A nanobody on a helical face of a sigma-70 factor

The surface this nanobody covers is a helical face of an RNA polymerase sigma-70 factor from Bacteroidota, where a cluster of aromatic side chains lies among polar and charged ones. Every structure and binding outcome here comes from computation rather than measurement.

Target sequence: MHLDGDIHITEEIFAAAYNTHWKTLYTTCRRYVPHAEPAREIVQDLFISLWEKRETLVIHTSLDTYLFSALKLKVLEYYRKQAVRDQYLAYRQYTAQEAQQTTEEQVYFNELKNALDSAIQSLPERSRQVYQLSREKGWNNKSIAHALLISEKTVEGNMTRALNFIRRKLKDFKL

Starting binder sequence: EVQLVESGGGVVQPGGSLRLSCVASRIILSLSPVAWYRQTPGNQRDWLATIPLKDFTFYADSVKGRFTVSRDNAKNTVYLQMNSLRPEDTALYYCRDLLNDYWGQGTLVTVSS

Predicted complex (target, then binder):
Amino acid sequence: MHLDGDIHITEEIFAAAYNTHWKTLYTTCRRYVPHAEPAREIVQDLFISLWEKRETLVIHTSLDTYLFSALKLKVLEYYRKQAVRDQYLAYRQYTAQEAQQTTEEQVYFNELKNALDSAIQSLPERSRQVYQLSREKGWNNKSIAHALLISEKTVEGNMTRALNFIRRKLKDFKL
Amino acid sequence: EVQLVESGGGVVQPGGSLRLSCVASRIILSLSPVAWYRQTPGNQRDWLATIPLKDFTFYADSVKGRFTVSRDNAKNTVYLQMNSLRPEDTALYYCRDLLNDYWGQGTLVTVSS
Repeated sequence: MHLDGDIHITEEIFAAAYNTHWKTLYTTCRRYVPHAEPAREIVQDLFISLWEKRETLVIHTSLDTYLFSALKLKVLEYYRKQAVRDQYLAYRQYTAQEAQQTTEEQVYFNELKNALDSAIQSLPERSRQVYQLSREKGWNNKSIAHALLISEKTVEGNMTRALNFIRRKLKDFKL
Repeated sequence: EVQLVESGGGVVQPGGSLRLSCVASRIILSLSPVAWYRQTPGNQRDWLATIPLKDFTFYADSVKGRFTVSRDNAKNTVYLQMNSLRPEDTALYYCRDLLNDYWGQGTLVTVSS
């Protein structure tokens, strides 16, 4: 419990968040990610990211709000990566499956994907570079630091700024 | 129906060790994070340890370094290895399947001379 209302991630708070919210995050994720294994991986990656950033991350909202905002971003990132890699095959299968989603849901999800793309392009250059190497190419902080000739602490700072900016740009969108 | 069954509890002297088992039926336990809890009479269940789907395990400070959680997927089983046991470890021990939100019946551990 915090005296000033901000949340710092201790090991105890992390454990409580995991044990309390894992199921709800997973079932929410499954609404948008049809296969169980990718959905489990998205939720696992969300918690790994939370743990890795725990020493620098300060949460100014409720923990629930933060976790579901982070899930939203992870789901959008999953589809952004998959669309780039498998665009040709997904195009063929997607047109055959068009009637499975309502037109309204489809338009809204596309607006959300466009908002993510716009938010990424609006980042300051260093923060955008760090975000893309980390979340699109899967590089760890050490490799990013080496490639950009900056410290790992600077990588962490730019990643935090990028994620906070993106989450703010997407806060009014819901999945 | 789905069951989680804890076993391996018993009476042990201070400084001793026990290994608890959590065996699942009618669900695949390797697809779910599993957590261990314990409870003394009149108190809430205290979280002890969680084994996620992959990578790392994490522990409450009160048991870190003494307790280890592990899986045997071929036996559909999660274990809690408890070392350097103390009288305050006396409790009813439960496992919990976080995916399906099932609890076991508990197994009693008593640490006394």

Numbering is sequential along each chain, without an antibody scheme. At the start, binder P33 in CDR1, T50, P52 and F58 in CDR2, and L98 in CDR3 surround target Y18. Binder F56 reaches target F14 and I48, and binder L99 reaches target W22 and Y26. Each variant is made from the running best, initially this design.

For L31V/P52R/K54R, the predicted verdict is strongly unfavorable. Beforehand, binder L31 grazes target R40, P52 rests against target Y18, and K54 makes a backbone hydrogen bond with target Q44. The variant cannot be placed reliably. Arginine may be too large for the proline's site, but the mutations are not separated.

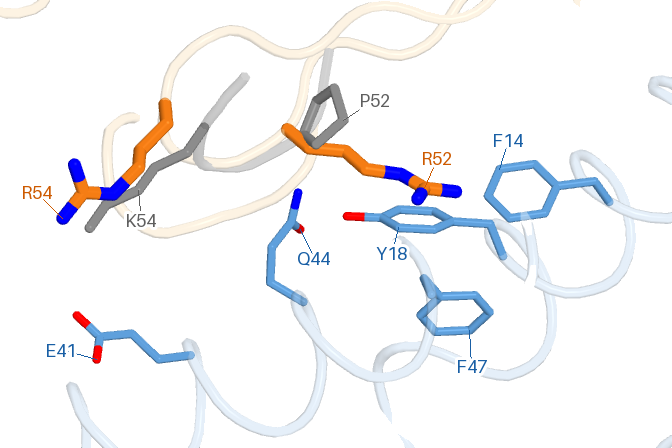
P52R and K54R are laid onto the earlier pose near target F14, Y18, E41 and Q44, with old side chains gray, new ones orange and target residues blue. Each close-up shows one of several predicted models, with close polar atoms joined by dashes; the text follows the consensus of the predictions, so the two can differ.

R96S/L98Y is expected to weaken binding greatly. Binder R96 lightly touches target N19 and L98 contacts target Y18, but no dependable arrangement emerges after the change. One possibility is that the rigid tyrosine ring does not fit where leucine does.

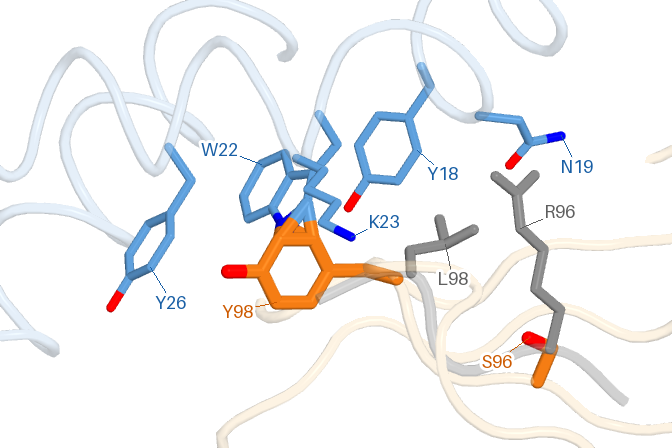
R96S and L98Y are shown with target Y18, N19 and W22.

The L31A/D55N variant is predicted to engage the target more strongly than the running best, and is carried forward. Binder A31 keeps a glancing contact with target R40 and adds one with W22, while N55, like the aspartate, skims target Q44 and I48. Removing a negative charge may help, although these contacts hardly explain the gain.

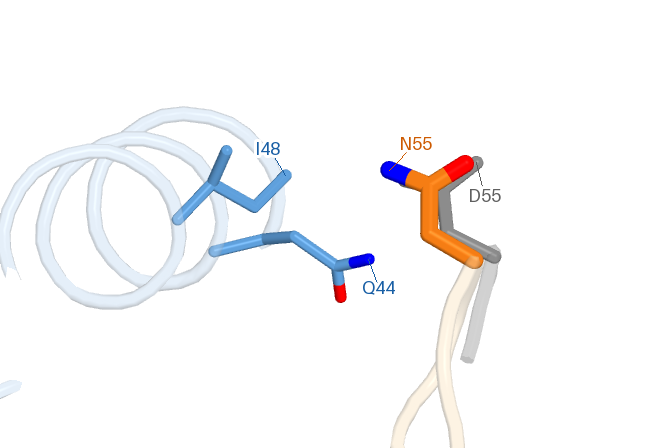
D55N is shown beside target Q44 and I48.

For Y59L/L99M/N100F, the computed verdict is heavily unfavorable. Binder Y59 has no lasting contact and N100 only brushes target K23, whereas L99 lies against target W22 and Y26. With the variant's placement uncertain, disturbed packing at that aromatic pair is only a guess.

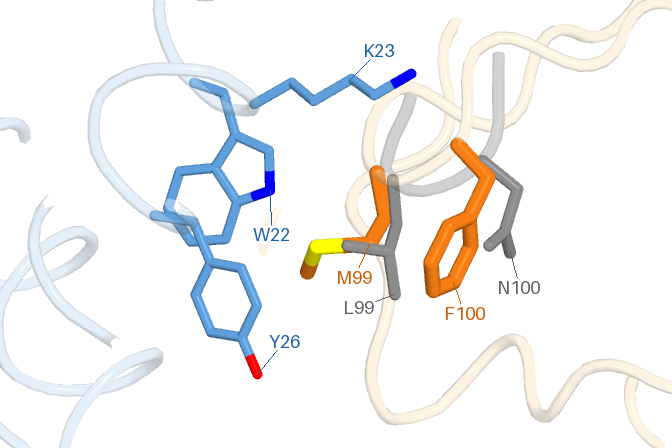
L99M and N100F appear with target W22, K23 and Y26.

The expectation is that P33F/F56W weakens binding sharply. Binder P33 sits against target Y18 and W22, and F56 now against target F14 and W51. Both replacements add bulk at occupied sites, so crowding at either could explain why no convincing complex forms.

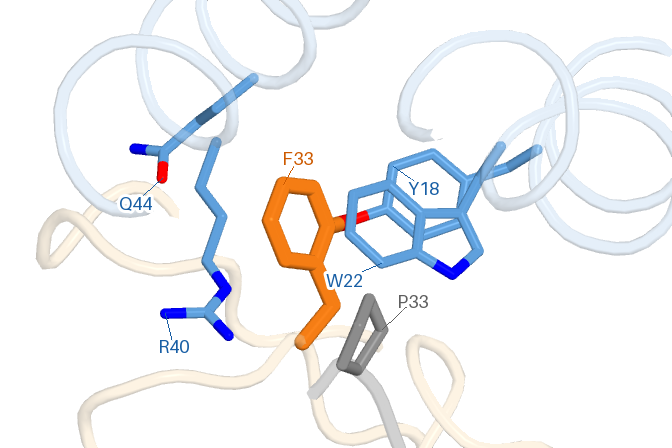
P33F is shown among target Y18, W22, R40 and Q44.

The Y59Q/L99F variant is modelled as engaging far less strongly than the running best, and has no reliable orientation. Of the two original residues, only binder L99 steadily touches the target. Target W22 and Y26 may accommodate a branched aliphatic chain better than another ring, though losing binder Y59 could also matter.

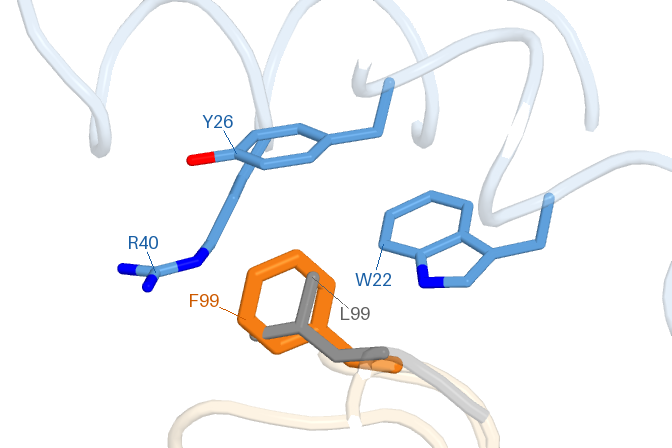
L99F appears with target W22, Y26 and R40.

On F58L/N100R, the prediction is strongly unfavorable. The ring of binder F58 spans target F14, A15 and Y18, and leucine offers less surface. Arginine at binder position 100 would also bring positive charge near target K23. No trustworthy structure is available to distinguish these explanations.

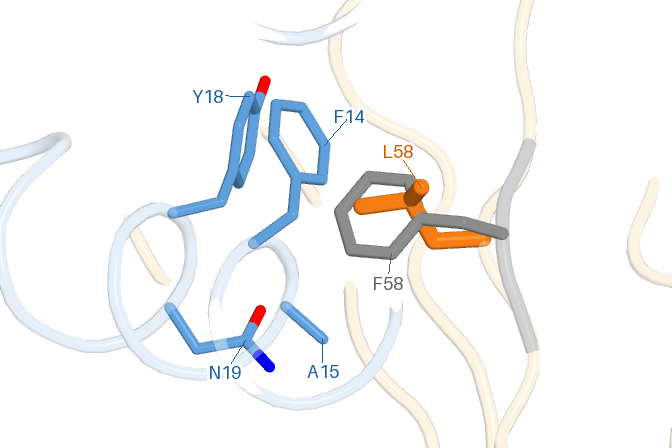
F58L is laid onto the earlier pose beside target F14, A15, Y18 and N19.

P33F/Y59R is expected to reduce binding severely. Binder Y59 lacks a steady partner, while P33 meets target Y18 and W22. A second unplaceable variant with phenylalanine at position 33 suggests limited room there, although each carries another mutation.

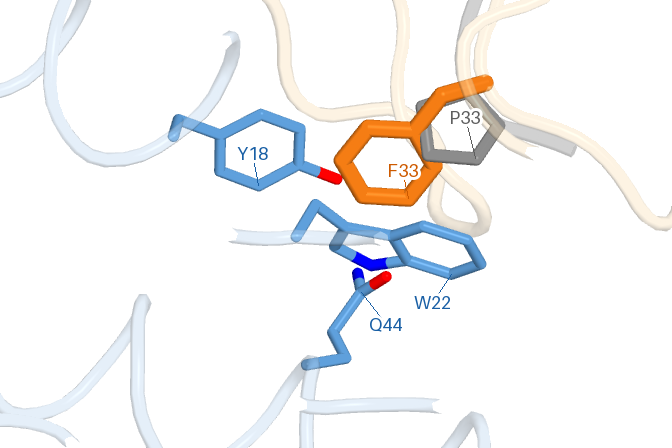
P33F is overlaid on the earlier pose with target Y18, W22 and Q44.

The K54L/L99W variant binds far less strongly than the running best in the prediction. It replaces binder K54, which lies along target Q44, with a hydrophobic residue, and puts a bulky indole where L99 meets target W22 and Y26. Either could be harmful, and the new contacts are unresolved.

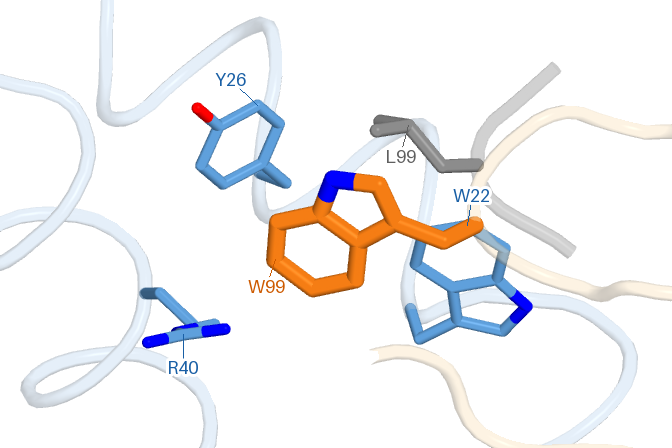
L99W is shown with target W22, Y26 and R40.

For F58H/L99I, the computed verdict is very unfavorable, with no credible binding geometry. Histidine is more polar than the phenylalanine covering target F14, A15 and Y18. Isoleucine keeps the hydrophobicity of binder L99 but branches nearer the backbone, which may suit target W22 and Y26 less well.

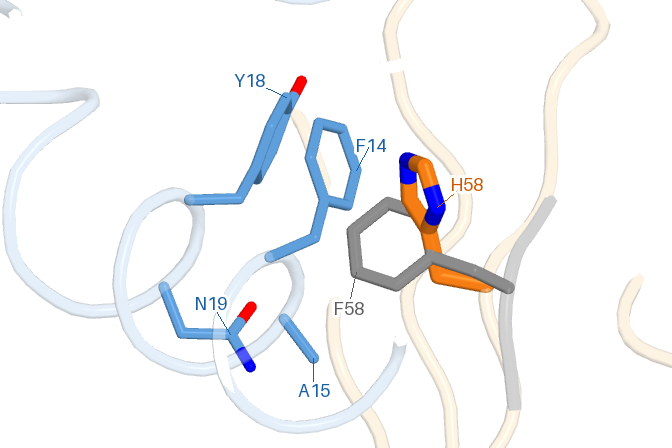
F58H is overlaid on the earlier pose near target F14, A15, Y18 and N19.

A31Y/F56R/N100H is expected to weaken binding. Binder Y31 makes fuller contact with target R40 than alanine does, and H100 still just brushes target K23. Binder R56 retains target W51 but loses F14, suggesting that a charged chain is a poor substitute for a ring on this hydrophobic patch.

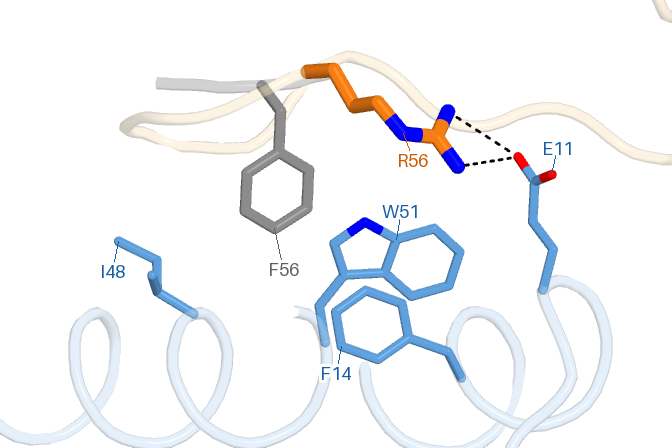
F56R appears with target E11, F14, I48 and W51.

The P33S/P52A variant is predicted to engage less strongly than the running best. Both new residues still contact target Y18, and serine adds a hydrogen bond to it, but position 33 loses target W22. Binder K54 trades its contacts with target Q44 for a salt bridge to D45, while binder L53 settles against Q44. The new polar interactions may not repay the lost packing.

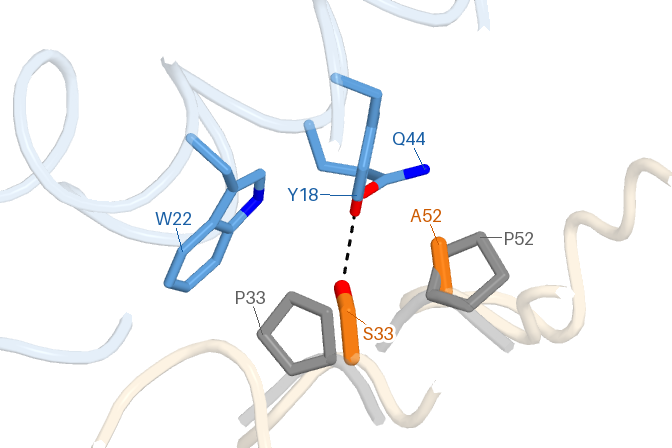
P33S and P52A are shown with target Y18, W22 and Q44.

For P52N/L98Y, the predicted verdict is strongly unfavorable. Binder P52 and L98 both adjoin target Y18, with L98 also reaching target N19. The variant has no dependable placement, and either a polar amide or a large ring could disrupt this enclosure.

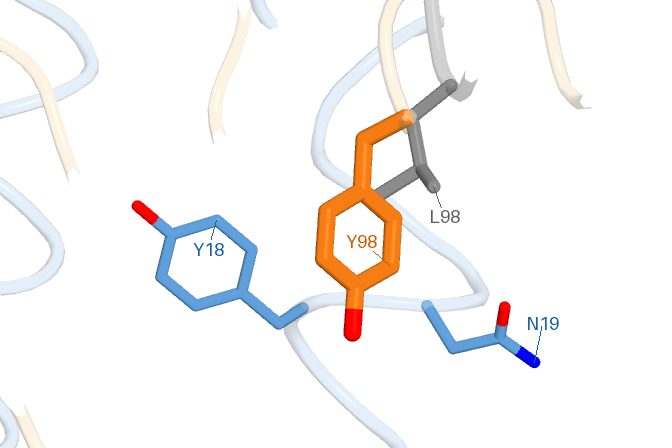
L98Y is shown beside target Y18 and N19.

P33T/L53A is expected to weaken binding greatly. It removes the proline against target Y18 and W22 and shortens the leucine against target R40. Lost nonpolar contact is a plausible cause, but the modelled complex is too uncertain to confirm it.

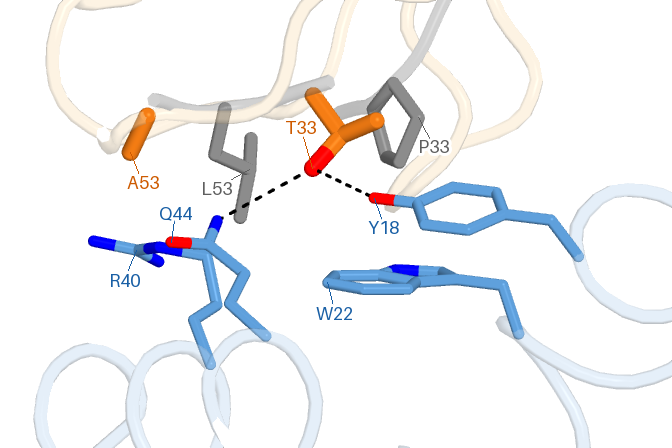
P33T and L53A appear with target Y18, W22, R40 and Q44.

The K54R/L98I variant is computed to engage more strongly than the running best, and replaces it. Binder R54 lacks the lysine's backbone hydrogen bond but stays against target Q44 and forms salt bridges with target E41 and D45. Its broad guanidinium group is well suited to spanning carboxylates one helical turn apart. Meanwhile, binder position 98 shifts from target Y18 and N19 to W22, so either mutation may contribute.

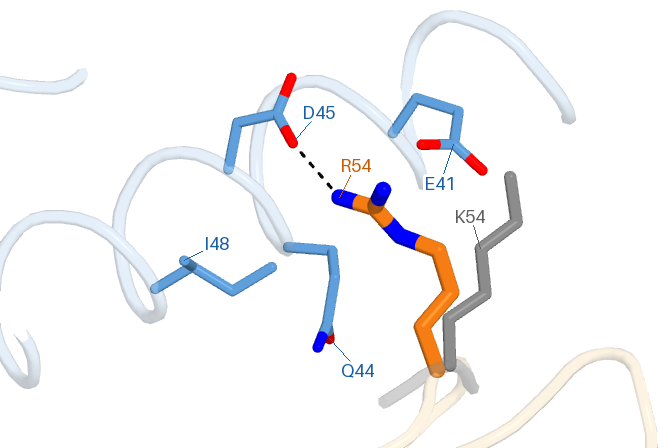
K54R is shown with target E41, Q44, D45 and I48.

On F56W/F58L, the prediction is about neutral, and the pair is not kept. Binder F56 contacts target F14 in the running best, whereas W56 also reaches Q44, F47, I48 and W51. Binder L58 keeps target F14 and A15 but exchanges Y18 for E11. Elsewhere, binder Y59 gains a backbone hydrogen bond to target E11 and I98 meets target N19, while D61 approaches the like-charged target E12. Gains and losses may cancel.

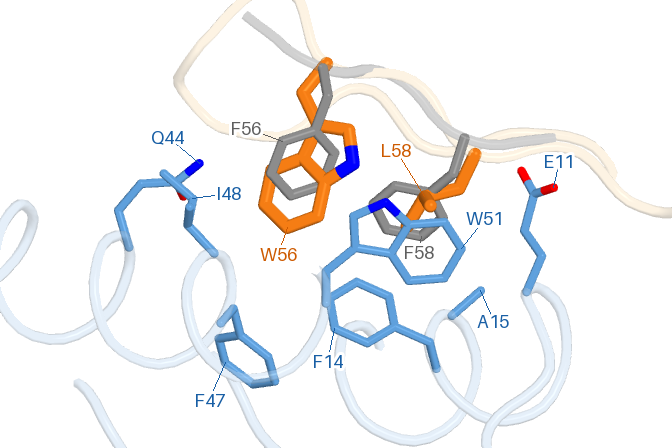
F56W and F58L appear with target E11, F14, A15, Q44, F47, I48 and W51.

I28D/A31L/P52A is expected to strengthen binding, and is carried forward. Binder position 28 has no stable contact before or after, while the restored L31 lies more fully against target R40. Binder A52 preserves contact with target Y18, and neighboring L53 gains packing and a backbone hydrogen bond with target Q44. Replacing proline may let the loop settle closer, since L53 also reaches Q44 in P33S/P52A, but that variant fares worse and neither isolates the alanine.

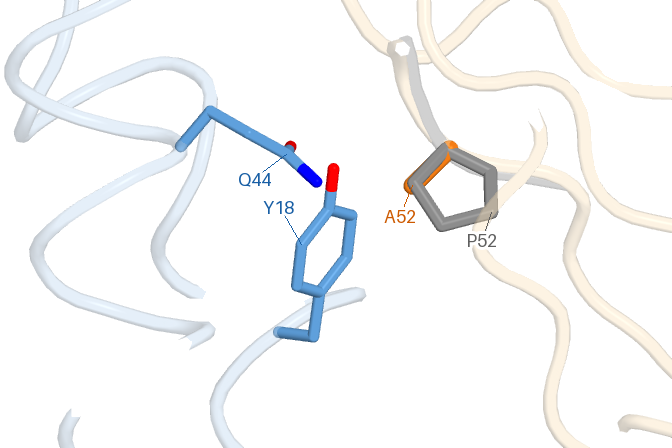
P52A is shown with target Y18 and Q44.

This last variant is the overall best, differing from the start by I28D/P52A/K54R/D55N/L98I. It is predicted to bind far better than the starting design, with moderate confidence in the modelled interface.

Final binder sequence: EVQLVESGGGVVQPGGSLRLSCVASRIDLSLSPVAWYRQTPGNQRDWLATIALRNFTFYADSVKGRFTVSRDNAKNTVYLQMNSLRPEDTALYYCRDILNDYWGQGTLVTVSS

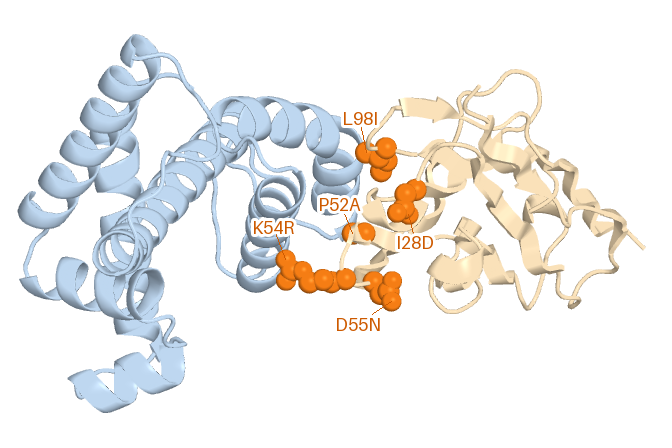
The final complex shows the target in pale blue and the binder in pale orange, with side chains that differ from the start as orange spheres.

The predictions favor compact, largely nonpolar residues around target Y18, W22 and Y26: proline at binder position 33, alanine or proline at 52, isoleucine or leucine at 98, and leucine at 99. Binder F56 and F58 cover target F14, with tryptophan and leucine a comparable pair, and binder L31 and L53 lie against target R40. On the polar border, they favor binder R54 facing target E41 and D45, with uncharged N55 alongside. Binder W47 against target A15 and N19, T50 hydrogen-bonded to N19, and K64 paired with target E11 also carry the interface but are untested.

The predictions disfavor variants with aromatic rings at binder positions 33, 98 or 99, polar or charged replacements at 33, 52, 56 or 58, or any tested change at 59, 99 or 100. Because mutations always arrive together, these preferences describe combinations more securely than single residues.